Scientist: The surface our nanobody covers on KhpA, an RNA-binding protein from Verrucomicrobiae, spans a helical face and the neighboring strands.

The target sequence: MQKYVEFVIKGLVENPDAMQIETEEKEGLTVFKVKLHPDDMGKVIGKQGNTINAIRGLLQAGSAKVNERCALEVTELEV

The starting binder: QVQLVESVGGLVQPGDSLRLSCAASGPTSKIYTMAWFRQVPGKEREFVSHIFRNGYTEYADSVEGRFTISRDSAKRTVYLQMNTLAPEDTAAYYCAATKKIPVNPDYPELYDSWGQGTLVTVSS

The two are predicted to dock like this:
Amino acid sequence: MQKYVEFVIKGLVENPDAMQIETEEKEGLTVFKVKLHPDDMGKVIGKQGNTINAIRGLLQAGSAKVNERCALEVTELEV
Amino acid sequence: QVQLVESVGGLVQPGDSLRLSCAASGPTSKIYTMAWFRQVPGKEREFVSHIFRNGYTEYADSVEGRFTISRDSAKRTVYLQMNTLAPEDTAAYYCAATKKIPVNPDYPELYDSWGQGTLVTVSS
Repeated sequence: MQKYVEFVIKGLVENPDAMQIETEEKEGLTVFKVKLHPDDMGKVIGKQGNTINAIRGLLQAGSAKVNERCALEVTELEV
Repeated sequence: QVQLVESVGGLVQPGDSLRLSCAASGPTSKIYTMAWFRQVPGKEREFVSHIFRNGYTEYADSVEGRFTISRDSAKRTVYLQMNTLAPEDTAAYYCAATKKIPVNPDYPELYDSWGQGTLVTVSS
């Protein structure tokens, strides 16, 4: 799942080399914590939410395949 | 620490409208997402709506078309306009904020700050 999330997000951003990803587990929930260059935060949402909805769908499909609950959060990378 | 203070809720009748507000204080420049959740006693907190820094809004299916989230230009106050209220909307309403984009909005764990909650009662 982490490599899958990483591949998806890297295809959407202008600064893929700045991206950081960590995984945290909480009681059967796997949280992917992605940090992006500030200029890329809007790219995750997309126009009229098209991109964030697509990411949400891909995450749901991947979660069903591995039979785990997954969540994704995105924050700005601090210097 | 970001602090969130909700307006007073109320007791209303079915079909009425009510507007909630939530004022943020502290290091508010880091907030990316503000949201409303609600909770009926004995149930888990339920996502109602959120608004991102860029203005994009999302709603739970149960409230879409009836509720509207908005914010002031300073991005320090968020509002929830609740129209066509029904008894099933009776709950404690909570304001939440985070520096993140919670791609899955249904998880309260993804929010950093919470208000104390305000009660909205729609009589039956």

How do they meet?

Colleague: All structures and outcomes here are computed, not measured. Numbering runs sequentially along each chain, with no antibody scheme. The binder's CDR3 loop makes backbone hydrogen bonds with target strand residues L72 and V74, while CDR1 and CDR2 cover the helical face around target I45. The best design so far is our baseline.

Scientist: True or false: the binder mutant L110G is predicted to bind less tightly than the baseline.

Colleague: False; it is predicted to bind more tightly, and becomes the baseline. Leucine's contact with target V31 disappears. Binder Y107 leaves target L29 to lie against and hydrogen-bond with target E73, so removing the side chain may give that tyrosine room.

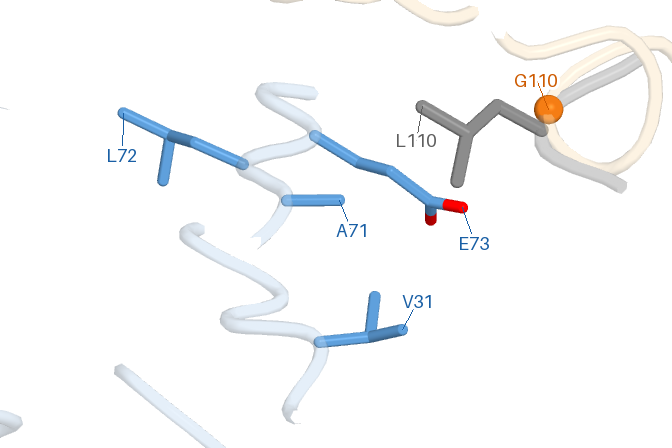
L110G near target V31 and E73, with the old side chain gray, the new residue orange and target residues blue. Dashes in these pictures mark polar contacts in a single prediction; the discussion ignores those that don't recur across predictions.

Scientist: If we make F52L+Y56F+E58Q, do we lose affinity?

Colleague: Yes, predicted affinity falls, so the baseline stands. Contact with target I52 passes from binder position 52 to 56, and the salt bridge to target R56 gives way to hydrogen bonds with target N53 and R56. Losing the charge pair may matter, but no change is isolated.

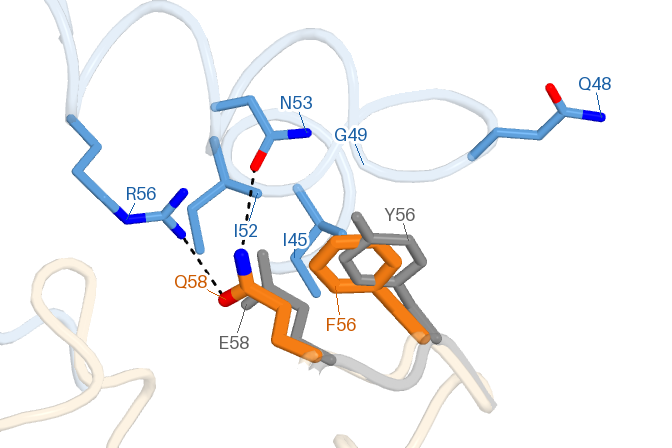
Y56F+E58Q beside target I45, I52, N53 and R56.

Scientist: Sort V103I into one of three bins: stronger binder, weaker binder, or no change.

Colleague: Essentially no change in predicted binding, so valine stays. Isoleucine additionally reaches target I55 and V74, but binder I101 loses target V44 and binder N104 loses target A71, perhaps cancelling the gain.

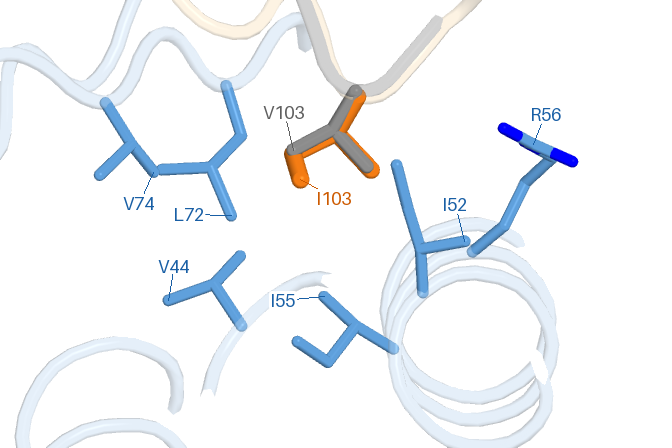
V103I among target I52, I55, L72 and V74.

Scientist: Tell me if E109L compromises binding.

Colleague: It doesn't; it strengthens predicted binding and joins the baseline. Glutamate has no lasting partner, whereas leucine rests against target E27, and binder Y107 regains target L29. Removing a negative charge near a target glutamate may also help.

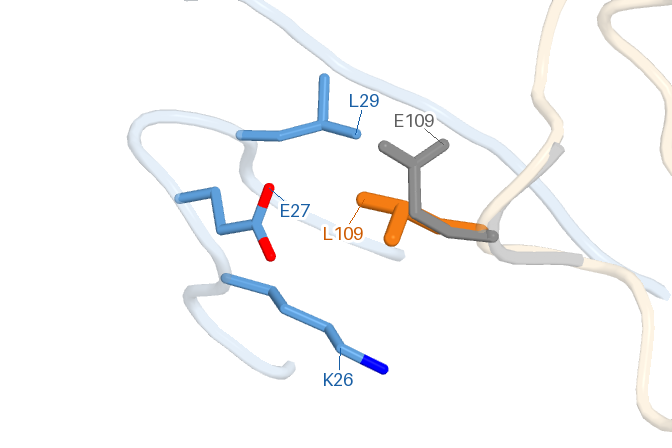
E109L beside target K26, E27 and L29.

Scientist: True or false: V103F is predicted to bind less tightly than this baseline.

Colleague: True, its modelled binding is weaker, and it is dropped. The backbone hydrogen bonds survive, while the ring trades packing against target R56 for V44, I52, I55 and V74. Those greasy contacts look suitable, so the loss is unexplained, though crowding is possible.

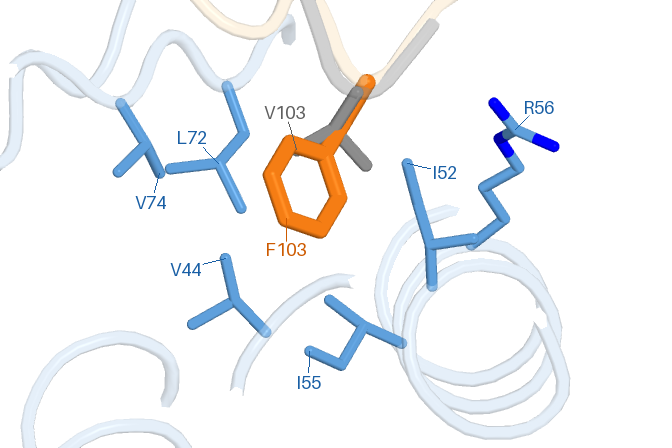
V103F among target V44, I52, I55 and V74.

Scientist: Do we lose affinity with K100N+N104F+P105G?

Colleague: Yes, computed affinity falls, and none is kept. Binder F104 finds target R56, L59, Q60 and C70, but N100 cannot sustain lysine's salt bridge to target E73, and G105 gives up proline's contact with target R56. Binder Y107 also loses target L29, A71 and its hydrogen bond to E73. Any of these losses could contribute.

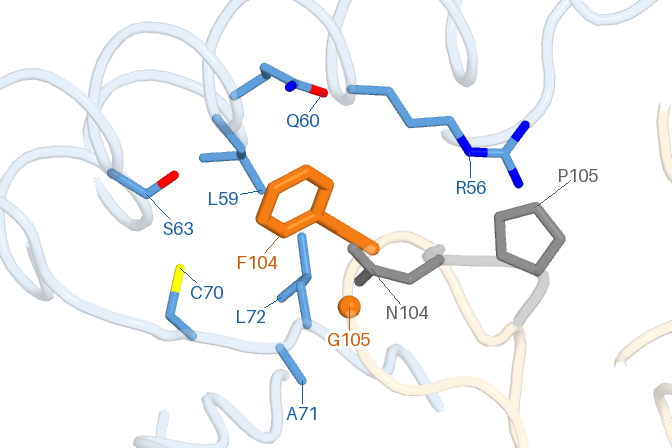
N104F+P105G near target R56, L59, Q60 and C70.

Scientist: Which bin for Y56F alone: stronger, weaker, or no change?

Colleague: No appreciable change is predicted, so the baseline stays. Either ring covers target I45, Q48 and G49, suggesting that the hydroxyl adds little.

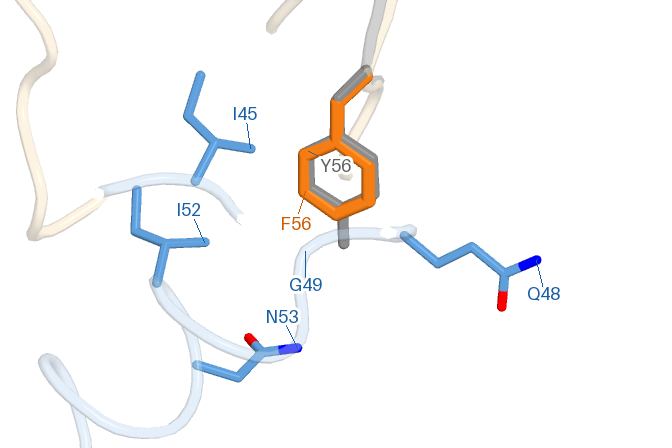
Y56F against target I45, Q48 and G49.

Scientist: Tell me if S29D+Y32W+K99W compromises binding.

Colleague: No, predicted binding is intact, though no better, so we keep the baseline. Binder W32 retains target M41 and I45 and adds a hydrogen bond to target E76. Binder W99 leans on target T75, which lysine only grazes, and binder position 29 remains unengaged. The added contacts bring no evident benefit.

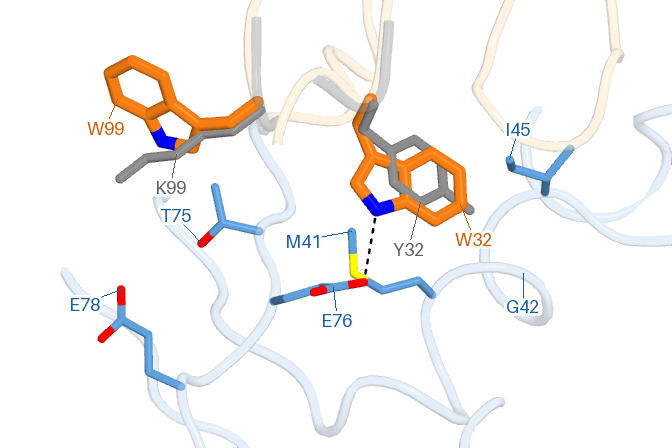
Y32W+K99W near target M41, I45, T75 and E76.

Scientist: True or false: Y32D is expected to bind less tightly than the baseline.

Colleague: True, predicted binding weakens, so tyrosine stays. Its ring covers target M41 and I45, while aspartate only brushes that methionine. A short, charged side chain probably suits this hydrophobic patch poorly.

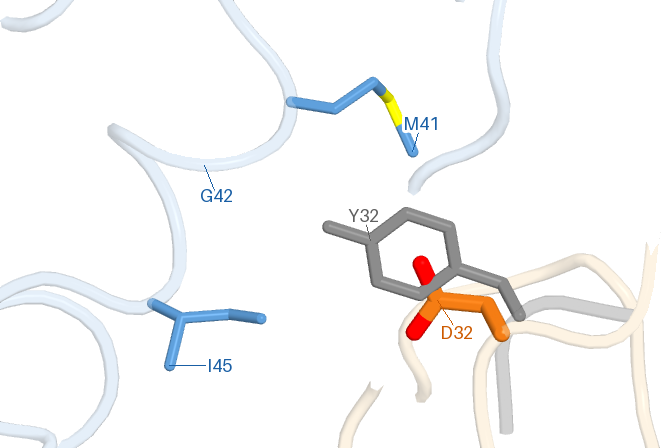
Y32D beside target M41, G42 and I45.

Scientist: If we make Y56F+N104Q+P108E, do we lose affinity?

Colleague: No, we gain predicted affinity, and all three enter the baseline. Binder Q104 gives up asparagine's packing against target A71, but hydrogen-bonds to the backbone of target C70 as well as L72. Binder F56 keeps the same partners, and position 108 has no stable contact either way. Since Y56F alone is neutral, glutamine's longer reach is a plausible cause, but it cannot be separated from P108E.

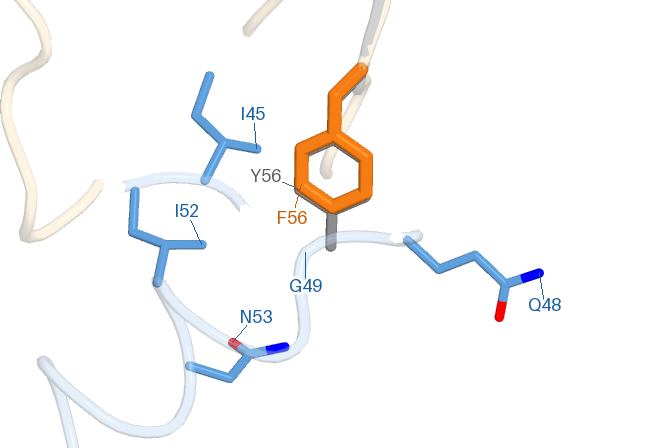
The Y56F change beside target I45, Q48 and G49.

Scientist: Sort E58S: stronger binder, weaker binder, or no change.

Colleague: A weaker binder in the prediction, so glutamate stays. Serine still hydrogen-bonds to target R56 but cannot form the salt bridge, which suggests that the charge itself matters.

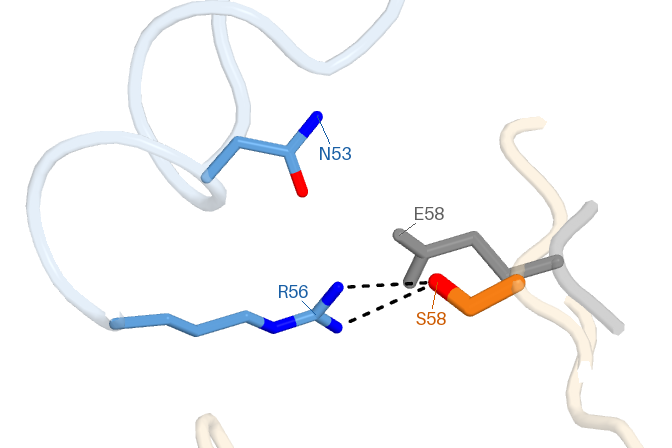
E58S near target N53 and R56.

Scientist: Does the reversal F56Y compromise binding?

Colleague: No, modelled binding holds about level, and phenylalanine remains. Both rings again lie over target I45, Q48 and G49, so they appear interchangeable.

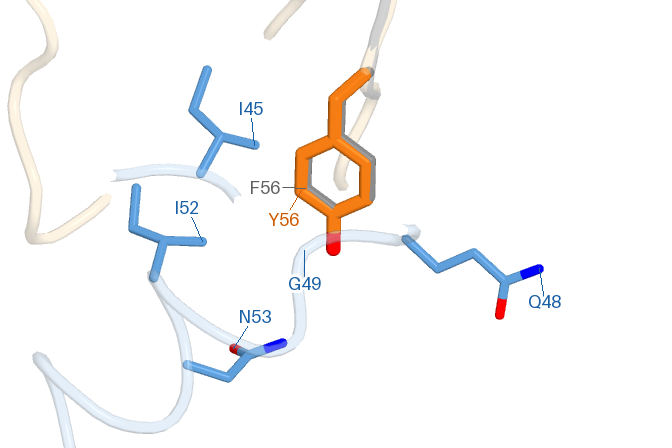
F56Y against target I45, Q48 and G49.

Scientist: True or false: P105F is predicted to bind less tightly than the baseline.

Colleague: False; computed binding is roughly equal, and proline is retained. Both residues rest against target R56, and the larger ring finds no new partner.

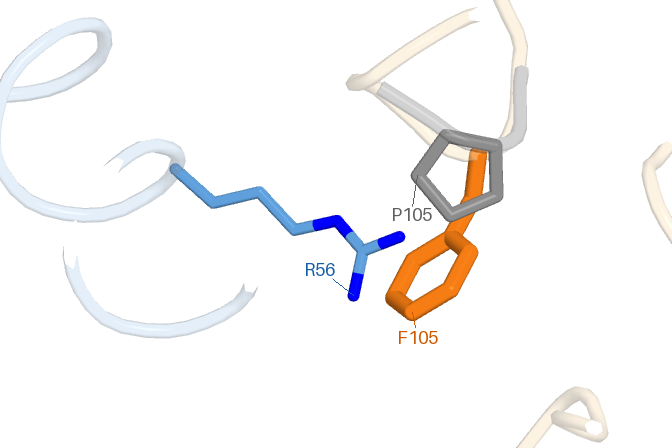
P105F beside target R56.

Scientist: Does V103F+Q104N+Y107H cost us affinity?

Colleague: Yes, predicted affinity falls sharply, and the baseline stands. Binder F103 again reaches farther among the target's hydrophobic residues, N104 trades the hydrogen bond to target C70 for contact with A71, and H107 keeps target A71 and E73 but loses L29 and V31. Binder K100 also slips off target T75. V103F is unfavorable alone in an earlier baseline, but its share here is unknown.

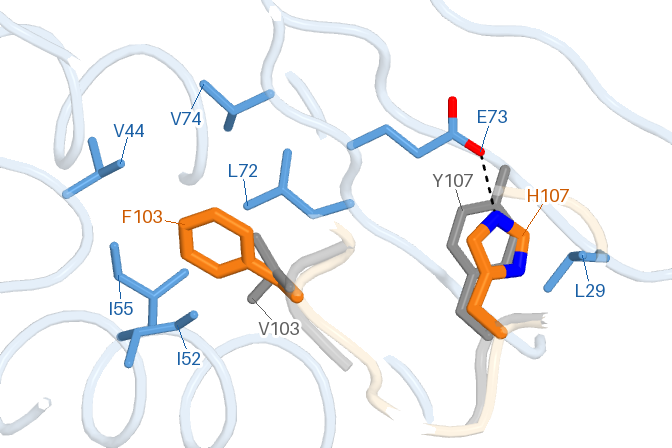
V103F+Y107H among target L29, I52, L72 and E73.

Scientist: Where does F52Y+E58Y+K99Q belong: stronger, weaker, or no change?

Colleague: Weaker, by prediction, so it is set aside. Binder Y58 lies against target R56 in place of the salt bridge, while binder Y52 and H50 gain hydrogen bonds to that arginine. Binder N54 picks up target I45, and position 99 still only skims target T75. These neutral contacts may not repay the lost charge pair.

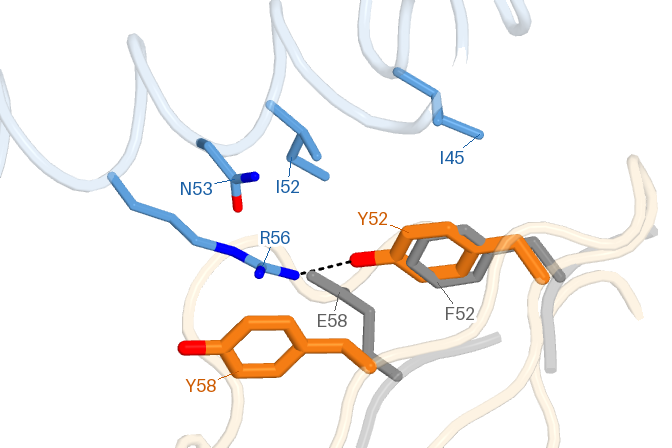
F52Y+E58Y near target I45, I52 and R56.

Scientist: Tell me if Y107E compromises binding.

Colleague: Yes, predicted binding is severely compromised, so tyrosine stays. Its ring lies across target L29, V31, A71 and E73, with a hydrogen bond to the last. Glutamate makes only glancing contact with target L29, R69 and A71. The lost packing probably hurts, and target E73 may repel the new charge.

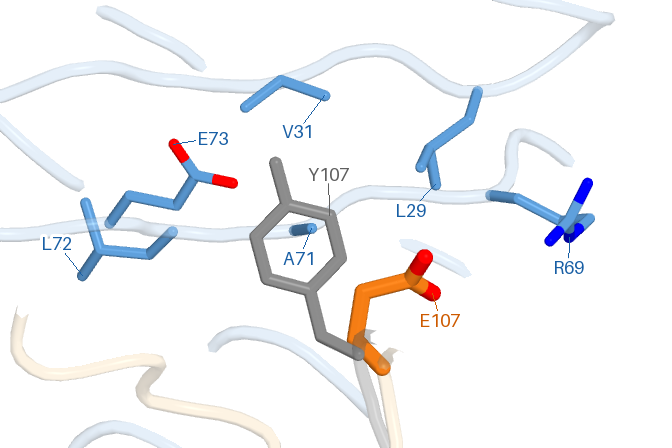
Y107E beside target L29, V31, A71 and E73.

Scientist: True or false: G110R is expected to bind less tightly than the baseline.

Colleague: True, far less tightly in the prediction, so glycine stays. Arginine reaches target V31 and forms a salt bridge with target E73, which glycine hardly meets. But binder Y107 loses its contact with V31 and its hydrogen bond to E73, and binder P105 leaves target R56. Like the original leucine, arginine seems to compete with the tyrosine for space.

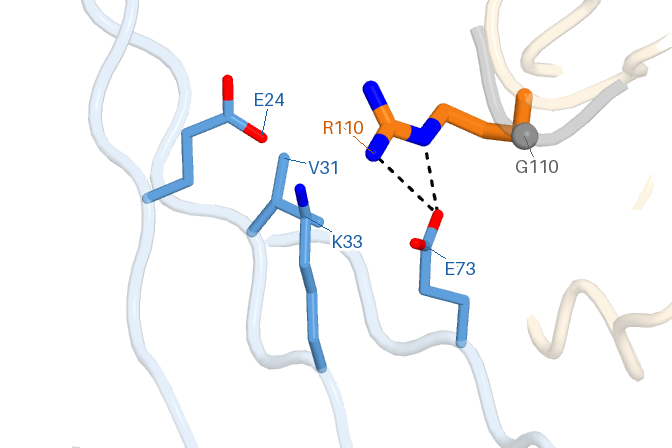
G110R near target V31 and E73.

Scientist: If we make F52Y+F56D+L109I, do we lose affinity?

Colleague: Yes, modelled affinity drops, and the baseline holds. Binder D56 merely grazes the target's I45 to G49 stretch, where phenylalanine sits closely. Binder Y52 gains a hydrogen bond to target R56 but loses target I52, while position 109 stays marginal. Lost hydrophobic packing is a likely cause, though the changes are not separated.

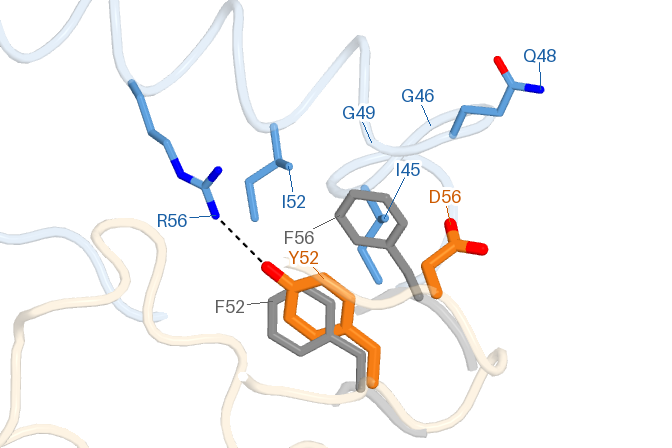
F52Y+F56D near target I45, Q48, I52 and R56.

Scientist: Sort E58Q+K100R+I101L: stronger, weaker, or no change.

Colleague: Much weaker, as computed, so it is not adopted. Binder Q58 exchanges the salt bridge with target R56 for a hydrogen bond to target N53. Binder R100 preserves lysine's contacts, and L101 keeps isoleucine's while adding packing against target V74. The missing charge probably contributes, but the contacts don't account for so large a drop.

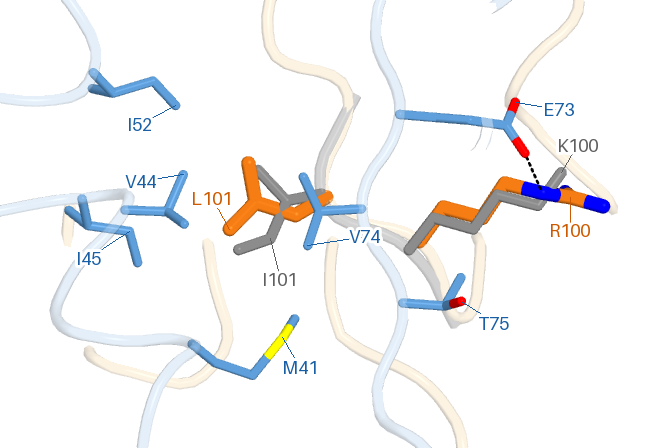
K100R+I101L beside target M41, I45, E73 and V74.

Scientist: Which design comes out best overall?

Colleague: The one carrying Y56F+N104Q+P108E+E109L+L110G. It is predicted to bind far better than the start, with a confidently modelled interface.

Its sequence: QVQLVESVGGLVQPGDSLRLSCAASGPTSKIYTMAWFRQVPGKEREFVSHIFRNGFTEYADSVEGRFTISRDSAKRTVYLQMNTLAPEDTAAYYCAATKKIPVQPDYELGYDSWGQGTLVTVSS

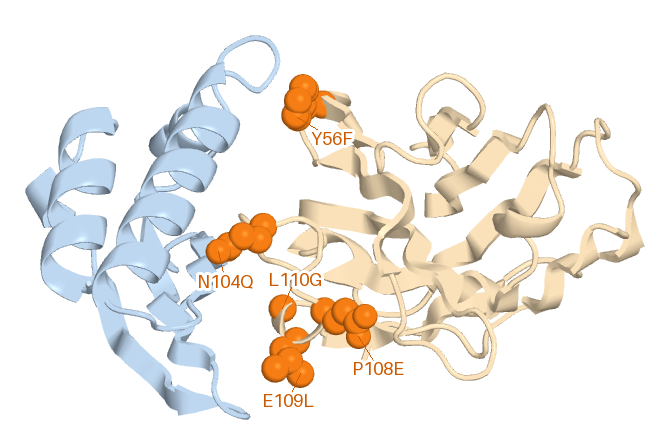
The whole final complex, with the target pale blue, the binder pale orange and side chains that differ from the start as orange spheres.

Scientist: So what does this target want from a binder?

Colleague: On the helical face, the predictions favor aromatic rings at binder positions 32, 52 and 56, covering target M41, I45 and I52, and disfavor aspartate in their place where it appears. They also favor binder E58 opposite target R56: every mutant lacking that glutamate fares worse.

Along the strand, the favored design has aliphatic binder residues I101 and V103 pairing their backbones with target V74 and L72. Isoleucine is tolerated at 103, but phenylalanine is best avoided. Binder Q104 hydrogen-bonds to the target backbone, and binder K30, R53 and K100 meet target E78, E76 and E73 respectively, though none of these is tested alone.

Above the strands, the predictions strongly favor tyrosine at binder position 107, with glycine at 110 apparently leaving it room, and they prefer leucine to glutamate at 109. They argue against an acid at 107, bulk at 110, and new contacts that come at the tyrosine's expense.